User: The target is the toxin RelE2 from Alphaproteobacteria.

Target sequence: MITWSEAARDSFNGHLEYIVPRSPTGARKIVEAIMEAVDSLEETPFIGRPGRWVDTRELVVAKYPYIVAYRIAKNVVEILYVHHTRQQWPDAGDQLR

Starting binder: SKEENRSQMKEVLFNVFPILLKVFRKGDKSGESKEFKKEAFELFKSIAKLLEKYSDEASKKAKTYVELIELFIQ

Predicted complex (target, then binder):
């Protein structure tokens, strides 16, 4: 089962608010790639690398400069943040509460 | 609950539609907006199809929006 934190939803939507008006085709490809990567975590949750935040993992989205930060607890994969690789990571203390 | 957690993926995808609608309203101001509208329409259809994995109800609502938008861009 996959869930999304508020920070994950906000970061995902923020990326789209920037991309959609500039390139709807680019936005479509990125949405498809991110959602495909997120869906793969249900079957293979440990495929991502150990993350920068304690007890988290990171999945690099193929072909695009995005990383999905997540954690695994009690058969639930919680998506924590959708990071663009050229942006600064948020502080773990405030984003993971 | 697990059911409440699955519904969050539906909400994430569905919240893209207001962004798309804003683009449709503004993209008509240039002489080249027809190709832009076609590209935005393809994104909208892709979101509606992705929603099928998470909620039949949300997917049906999204497909209704697709039909309405298709009428406006023809």
């Amino acid at each position: 089962m996959i869930t999304w934190s508020e920070a994950a939803r906000d970061s995902f939507n923020g990326h789209l608010e920037y991309i959609v008006p500039r390139s709807p085709t680019g936005a479509r490809k990125i949405v498809e790639a991110i959602m495909e990567a997120v869906d793969s975590l249900e079957e293979t949750p440990f495929i991502g690398r150990p993350g920068r935040w304690v007890d988290t993992r990171e999945l690099v989205v193929a072909k695009y400069p995005y990383i999905v930060a997540y954690r695994i607890a009690k058969n639930v994969v919680e998506i924590l943040y959708v990071h663009h690789t050229r942006q600064q990571w948020p502080d773990a203390g405030d984003q993971l509460r | 609950s697990k059911e409440e957690n699955r519904s969050q993926m539906k909400e994430v995808l569905f919240n893209v539609f207001p962004i798309l609608l804003k683009v449709f309203r503004k993209g008509d101001k240039s002489g080249e907006s027809k190709e832009f509208k076609k590209e935005a329409f393809e994104l909208f259809k892709s979101i509606a199809k992705l929603l099928e994995k998470y909620s039949d109800e949300a997917s049906k609502k999204a497909k209704t929006y697709v039909e309405l938008i298709e009428l406006f861009i023809q």

Every structure and binding outcome here is a computed prediction, not a laboratory measurement.

Is M9→Q in the binder likely to strengthen binding?

Reply: Yes, likely. M9, in the binder's first helix, lies against target W4, M35 and V38. Glutamine instead touches target I2 and hydrogen-bonds to D39, while binder V12 picks up M35. An amide may suit this spot, where a hydrophobic patch meets an acid. This mutant becomes the template.

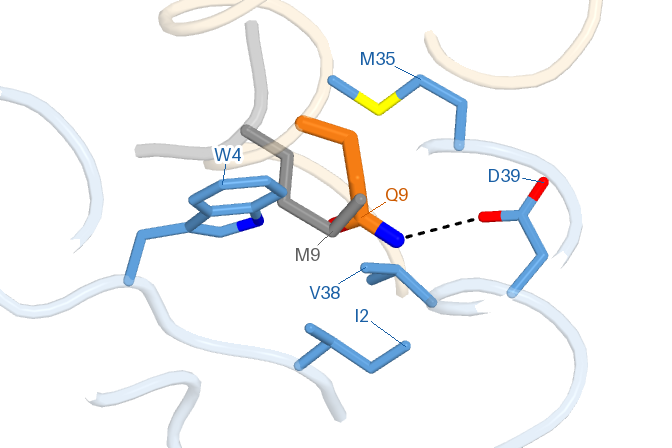
M9→Q, with the old side chain gray, the new one orange and target I2, W4, M35, V38 and D39 blue. The close-ups each come from a single predicted structure, whose polar contacts are dashed; the discussion ignores those that don't recur across predictions.

User: Does predicted binding drop with E42→P?

Reply: Yes, it drops. Binder E42 only grazes target R28, and proline makes no lasting contact. Proline probably distorts the second helix, which would fit the loss of binder S46's hydrogen bond to target E32.

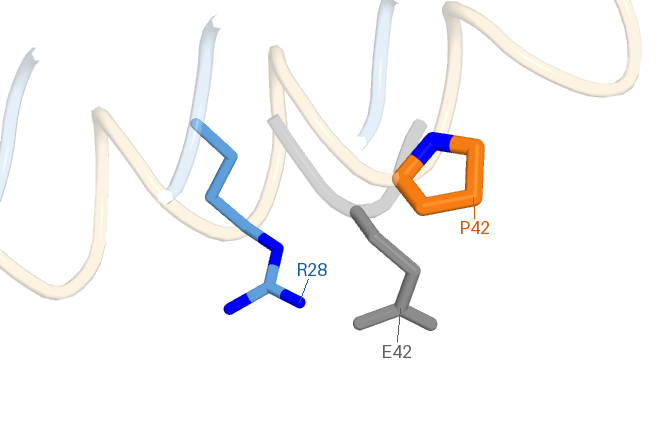
E42→P beside target R28.

User: What happens to predicted affinity with E39→Q + L50→F + K53→M?

Reply: It falls sharply, and the binder cannot be placed reliably. In the template's second helix, E39 touches target P24 and hydrogen-bonds to T25, L50 rests on target E32, and K53 forms a salt bridge with target D39. Methionine cannot keep that bridge, but any of the changes could be responsible.

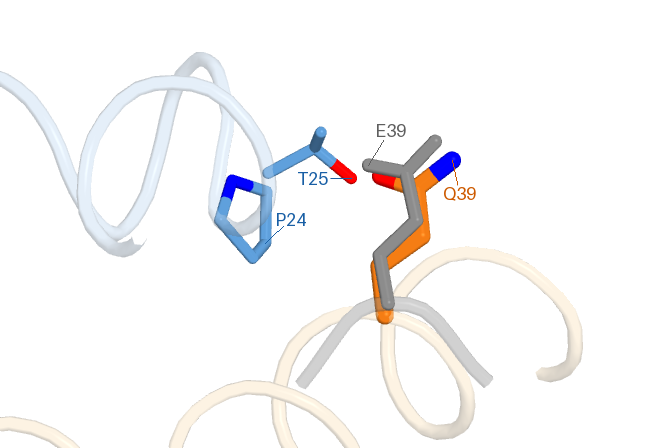
E39→Q beside target P24 and T25.

User: How would binding shift with N5→A + L13→N?

Reply: It would likely weaken greatly, with no dependable binding arrangement. Binder N5 only brushes target M1 and I2, whereas L13 sits against target M35. A polar group facing that methionine is the likelier culprit, though neither change appears alone.

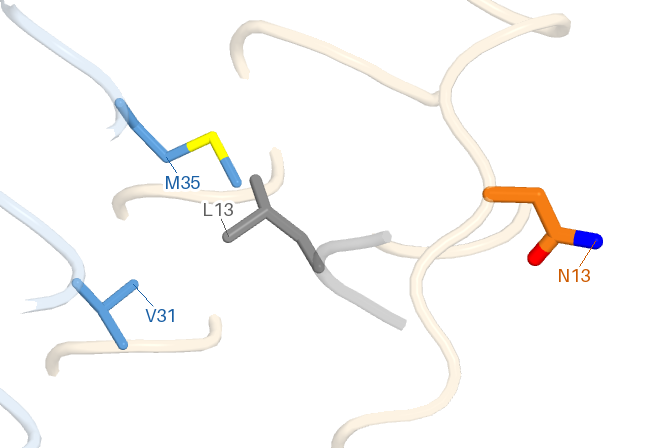
L13→N near target V31 and M35, with the mutant laid onto the earlier design's pose.

User: Does E39→A give the target a stronger partner than the template?

Reply: No, a weaker one is predicted. Alanine still touches target P24 but cannot hydrogen-bond to T25. The binder's V12 also leaves target M35, and its S46 loses target E32, so the cost may extend beyond the T25 bond.

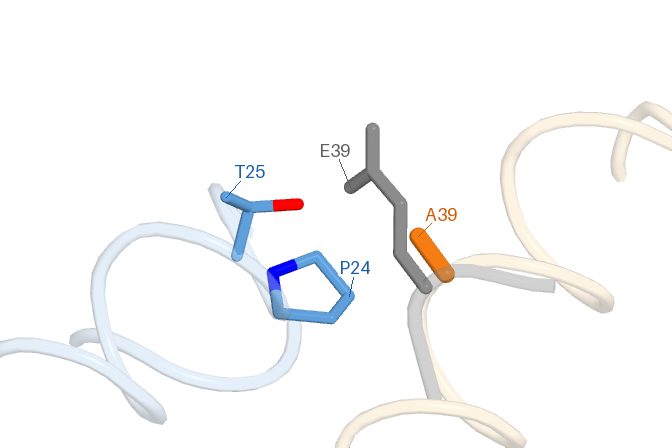
E39→A beside target P24 and T25.

User: Is Q8→E + E11→D + L43→F likely to strengthen binding?

Reply: Yes, likely. In the first helix, E8 keeps glutamine's contact with target T3 and its hydrogen bond to the W4 backbone, adding a salt bridge to R9 and a backbone bond with I2. D11 just grazes target R9. In the second helix, L43 touches target A27 and R28, while the broader phenylalanine also covers V20, P24 and V31. Charge pairing and fuller packing may both help. All three changes enter the template.

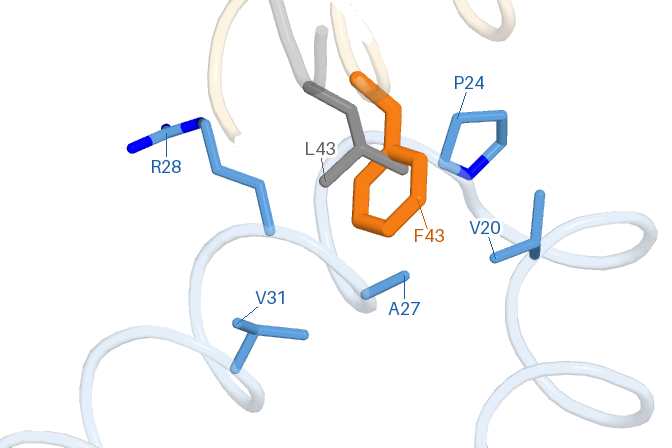
L43→F among target V20, P24, A27, R28 and V31.

User: Does predicted binding drop with D11→E + F44→H?

Reply: Yes, it drops, even though the longer E11 forms a salt bridge with target R9. Binder F44 only skims target V20, histidine loses that touch, and the binder's hydrogen bonds to the target I2 backbone disappear. F44 may support the binder's own core, but the changes cannot be separated.

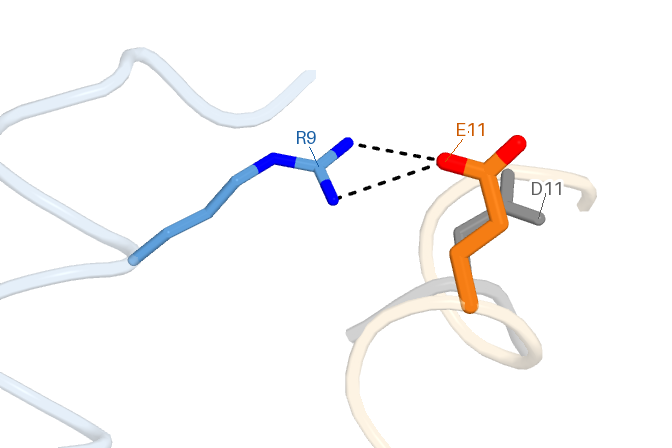
D11→E beside target R9.

User: How does predicted affinity respond to Q9→I + S30→W?

Reply: It falls steeply, leaving no trustworthy model of the complex. Binder Q9 touches target I2, M35 and V38 and hydrogen-bonds to D39, a bond isoleucine cannot make. Binder S30 has no regular target contact, but a bulky tryptophan there could disturb the fold.

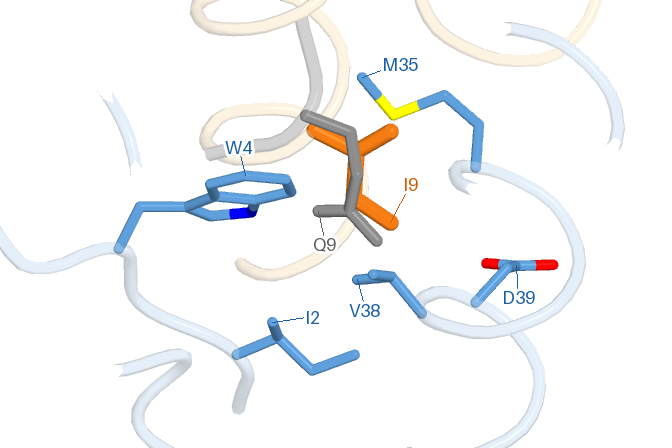
Q9→I among target I2, W4, M35, V38 and D39.

User: How would binding shift with V16→L + F36→L + E39→K?

Reply: It would probably not shift. Binder V16 touches target L16, and leucine extends to F12 and N13. Binder L36 keeps phenylalanine's contacts with target P21 and P24, and K39 still touches P24. The bonds to the target I2 backbone are lost, so gains and losses may cancel. The template stays.

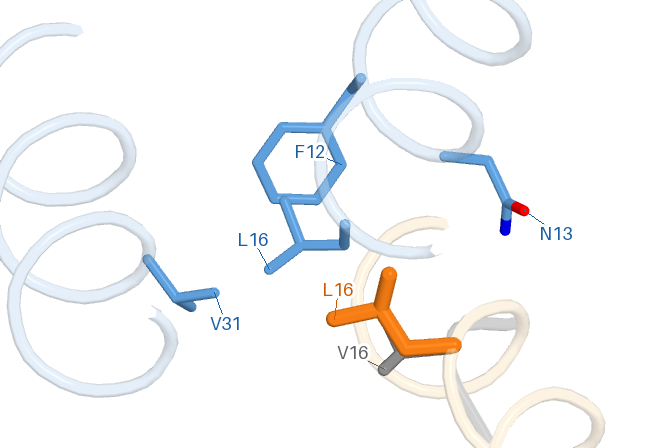
V16→L near target F12, N13, L16 and V31.

User: Does P18→K + A40→L make a stronger partner?

Reply: Yes, a stronger one is predicted. Binder A40 hardly reaches target P24, while leucine settles against its nonpolar ring. Position 18 makes no steady target contact either way, but removing proline may regularize the first helix. Along that helix, Q9 gains a hydrogen bond to target W4, N15 gains one to target N13, and V16 meets target F12, although the I2 backbone bonds go. Either change may be responsible, and both join the template.

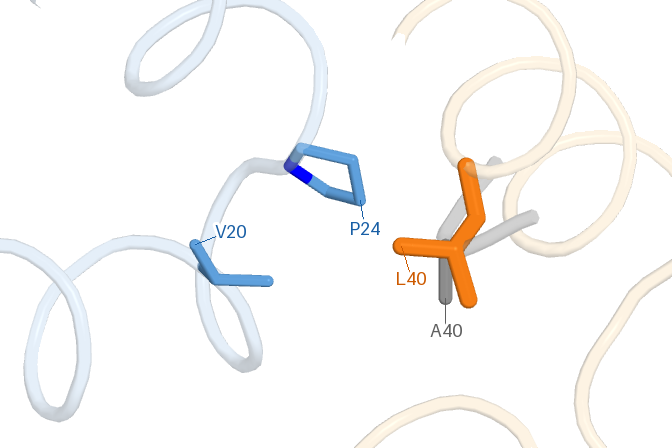
A40→L beside target V20 and P24.

User: Is N5→T likely to strengthen binding?

Reply: No, it is probably neutral. Binder N5 only grazes target M1, I2 and E42, and threonine just grazes M1. There seems to be little to lose at this edge, and the template keeps N5.

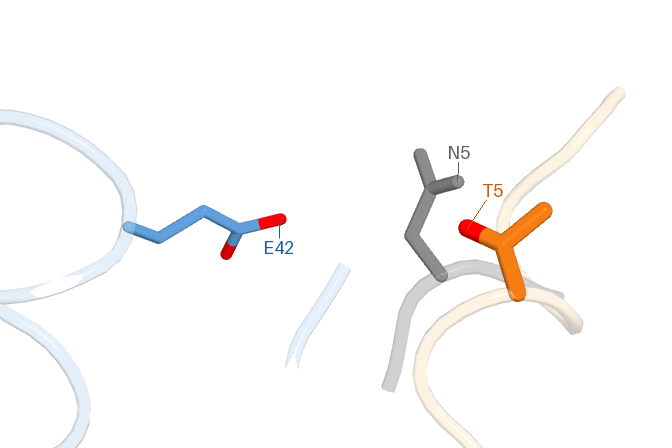
N5→T near target E42.

User: Does predicted binding drop with A62→K?

Reply: Yes, it drops. Position 62 lies in the binder's third helix, and neither residue holds a target contact, so the contacts do not explain the result. A long, charged side chain may fit poorly between the binder's helices.

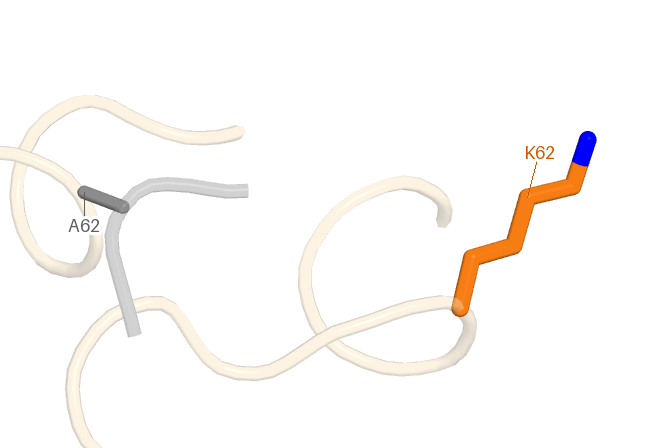
A62→K, with the old binder laid onto the new pose and no target residue close enough to draw.

User: What does V12→Y + E39→L + L40→Y do to predicted affinity?

Reply: It falls sharply, and the binder's placement becomes uncertain. Binder V12 nestles against target W4, R9 and F12, and L40 against P24. Tyrosine may be too large at either site, while L39 cannot keep glutamate's hydrogen bond to target T25.

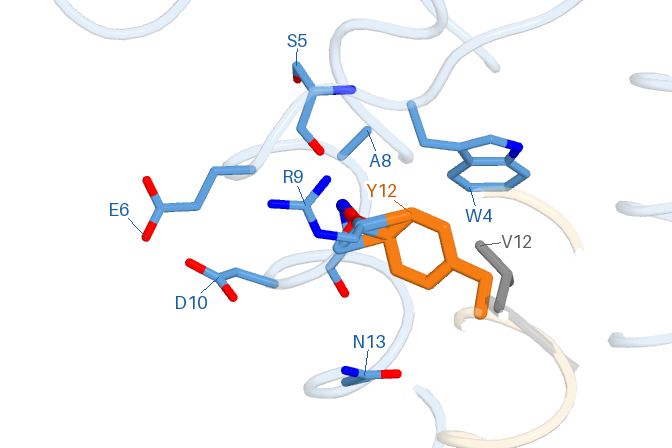
V12→Y near target W4, R9 and N13.

User: How would binding shift with N5→I + Q9→W?

Reply: It would likely weaken greatly. Binder I5 makes firmer contact with target M1 and E42, and W9 lies against target W4, M35 and V38 while still hydrogen-bonding to D39. However, the hydrogen bonds from binder positions 8 and 9 to target W4 vanish. The large ring may push the first helix out of place, though I5 could contribute.

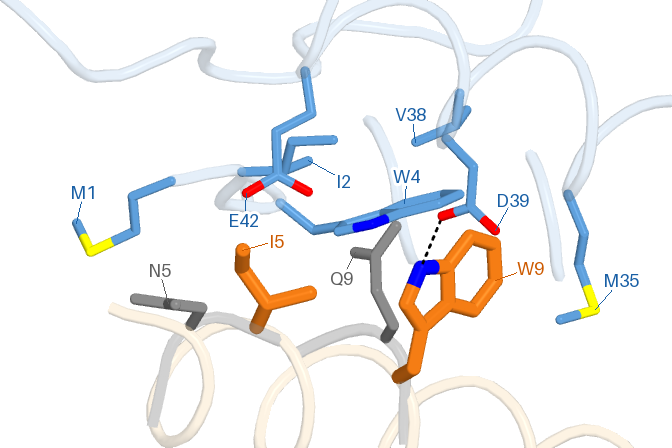
Q9→W and N5→I among target M1, I2, W4, M35, V38, D39 and E42.

User: Does V12→I + E39→M + Y54→R give the target a stronger partner?

Reply: No, the prediction is a weaker one. Binder I12 keeps valine's contacts, while M39 retains target P24 but loses the T25 hydrogen bond. Binder Y54 lies against target M35 and D39 and hydrogen-bonds to the latter, whereas arginine offers only a salt bridge to D39. That charge pair may not repay the lost packing and hydrogen bonds.

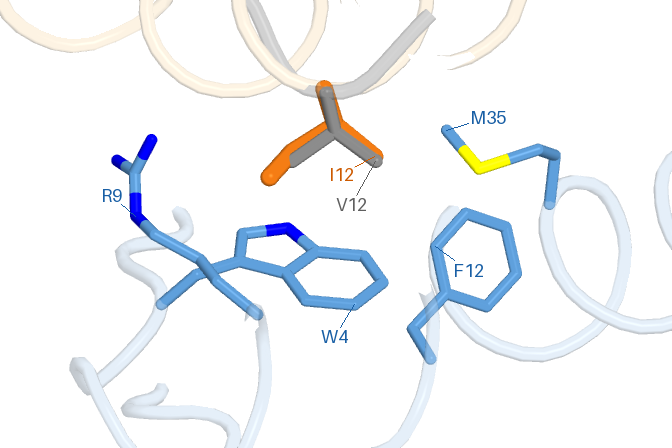
V12→I beside target W4, R9, F12 and M35.

User: Is I19→V + F43→A + K53→Q likely to strengthen binding?

Reply: No, it probably weakens it. Binder I19 touches target N13 and E17, and valine shifts to L16, E17 and V20. Binder A43 keeps target P24 but gives up A27, R28 and V31, and Q53 loses the salt bridge to target D39. The losses at 43 and 53 are the more plausible causes.

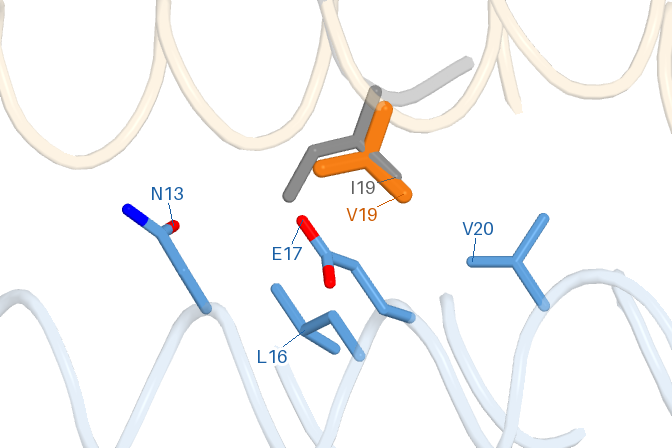
I19→V near target N13, L16, E17 and V20.

User: Does predicted binding drop with R6→N + Q9→M + D11→E?

Reply: No, it holds steady. Binder N6 loses arginine's salt bridge to target E42, while E11 gains one to target R9. Binder M9 trades glutamine's hydrogen bonds for packing against target I2, W4, M35, V38 and D39. These exchanges may balance, so glutamine is not essential in every setting. The template stays.

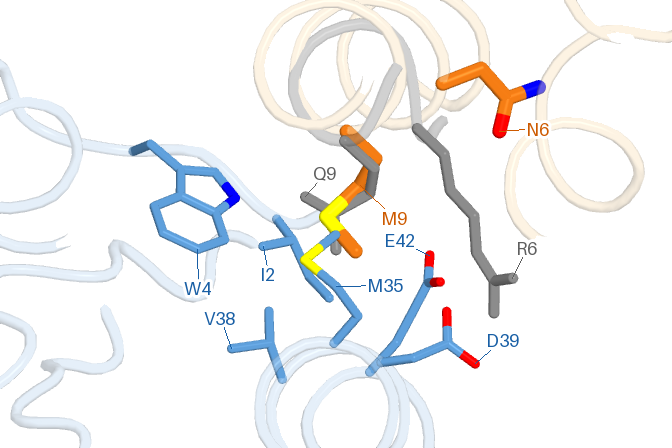
Q9→M and R6→N among target I2, W4, M35, V38, D39 and E42.

User: Which design is best overall, and what does this target want?

Reply: The best carries Q8→E + M9→Q + E11→D + P18→K + A40→L + L43→F. It is predicted to bind far better than the starting binder, with a confidently modelled interface.

Final sequence: SKEENRSEQKDVLFNVFKILLKVFRKGDKSGESKEFKKELFEFFKSIAKLLEKYSDEASKKAKTYVELIELFIQ

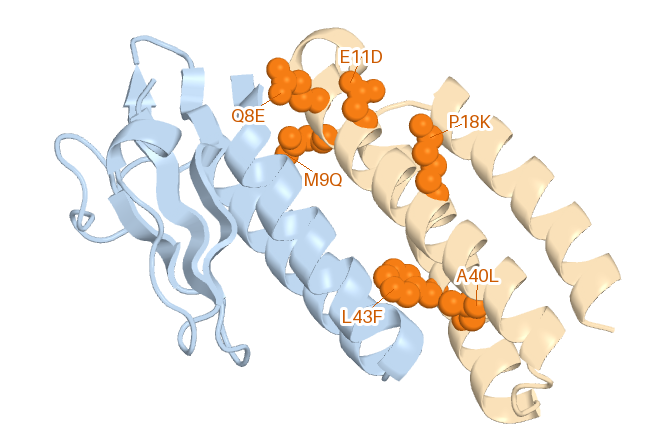
The final complex, with the target pale blue, the binder pale orange and side chains that differ from the start as orange spheres.

The predictions favor two binder helices with nonpolar faces and polar anchors. On the first, modest hydrophobic side chains at 12, 13, 16, 19, 20 and 23 cover a stretch including target W4, F12, L16, V20 and M35. An acid at binder position 8 pairs with target R9, and glutamine at 9 hydrogen-bonds to target W4 and D39.

On the second helix, they favor leucine at 40 against target P24 and phenylalanine at 43 across P24, A27, R28 and V31. Binder E39 hydrogen-bonds to target T25, though lysine is tolerated alongside other changes, and binder K53 and Y54 hold target D39. Several of these preferences come from combined changes, so their individual worth is uncertain.

The predictions argue against proline at binder position 42, alanine at 39 and lysine at 62. More tentatively, they discourage large aromatics at 9, 12 or 40, isoleucine at 9, a polar residue at 13, and giving up the ring at 43 or the charge at 53.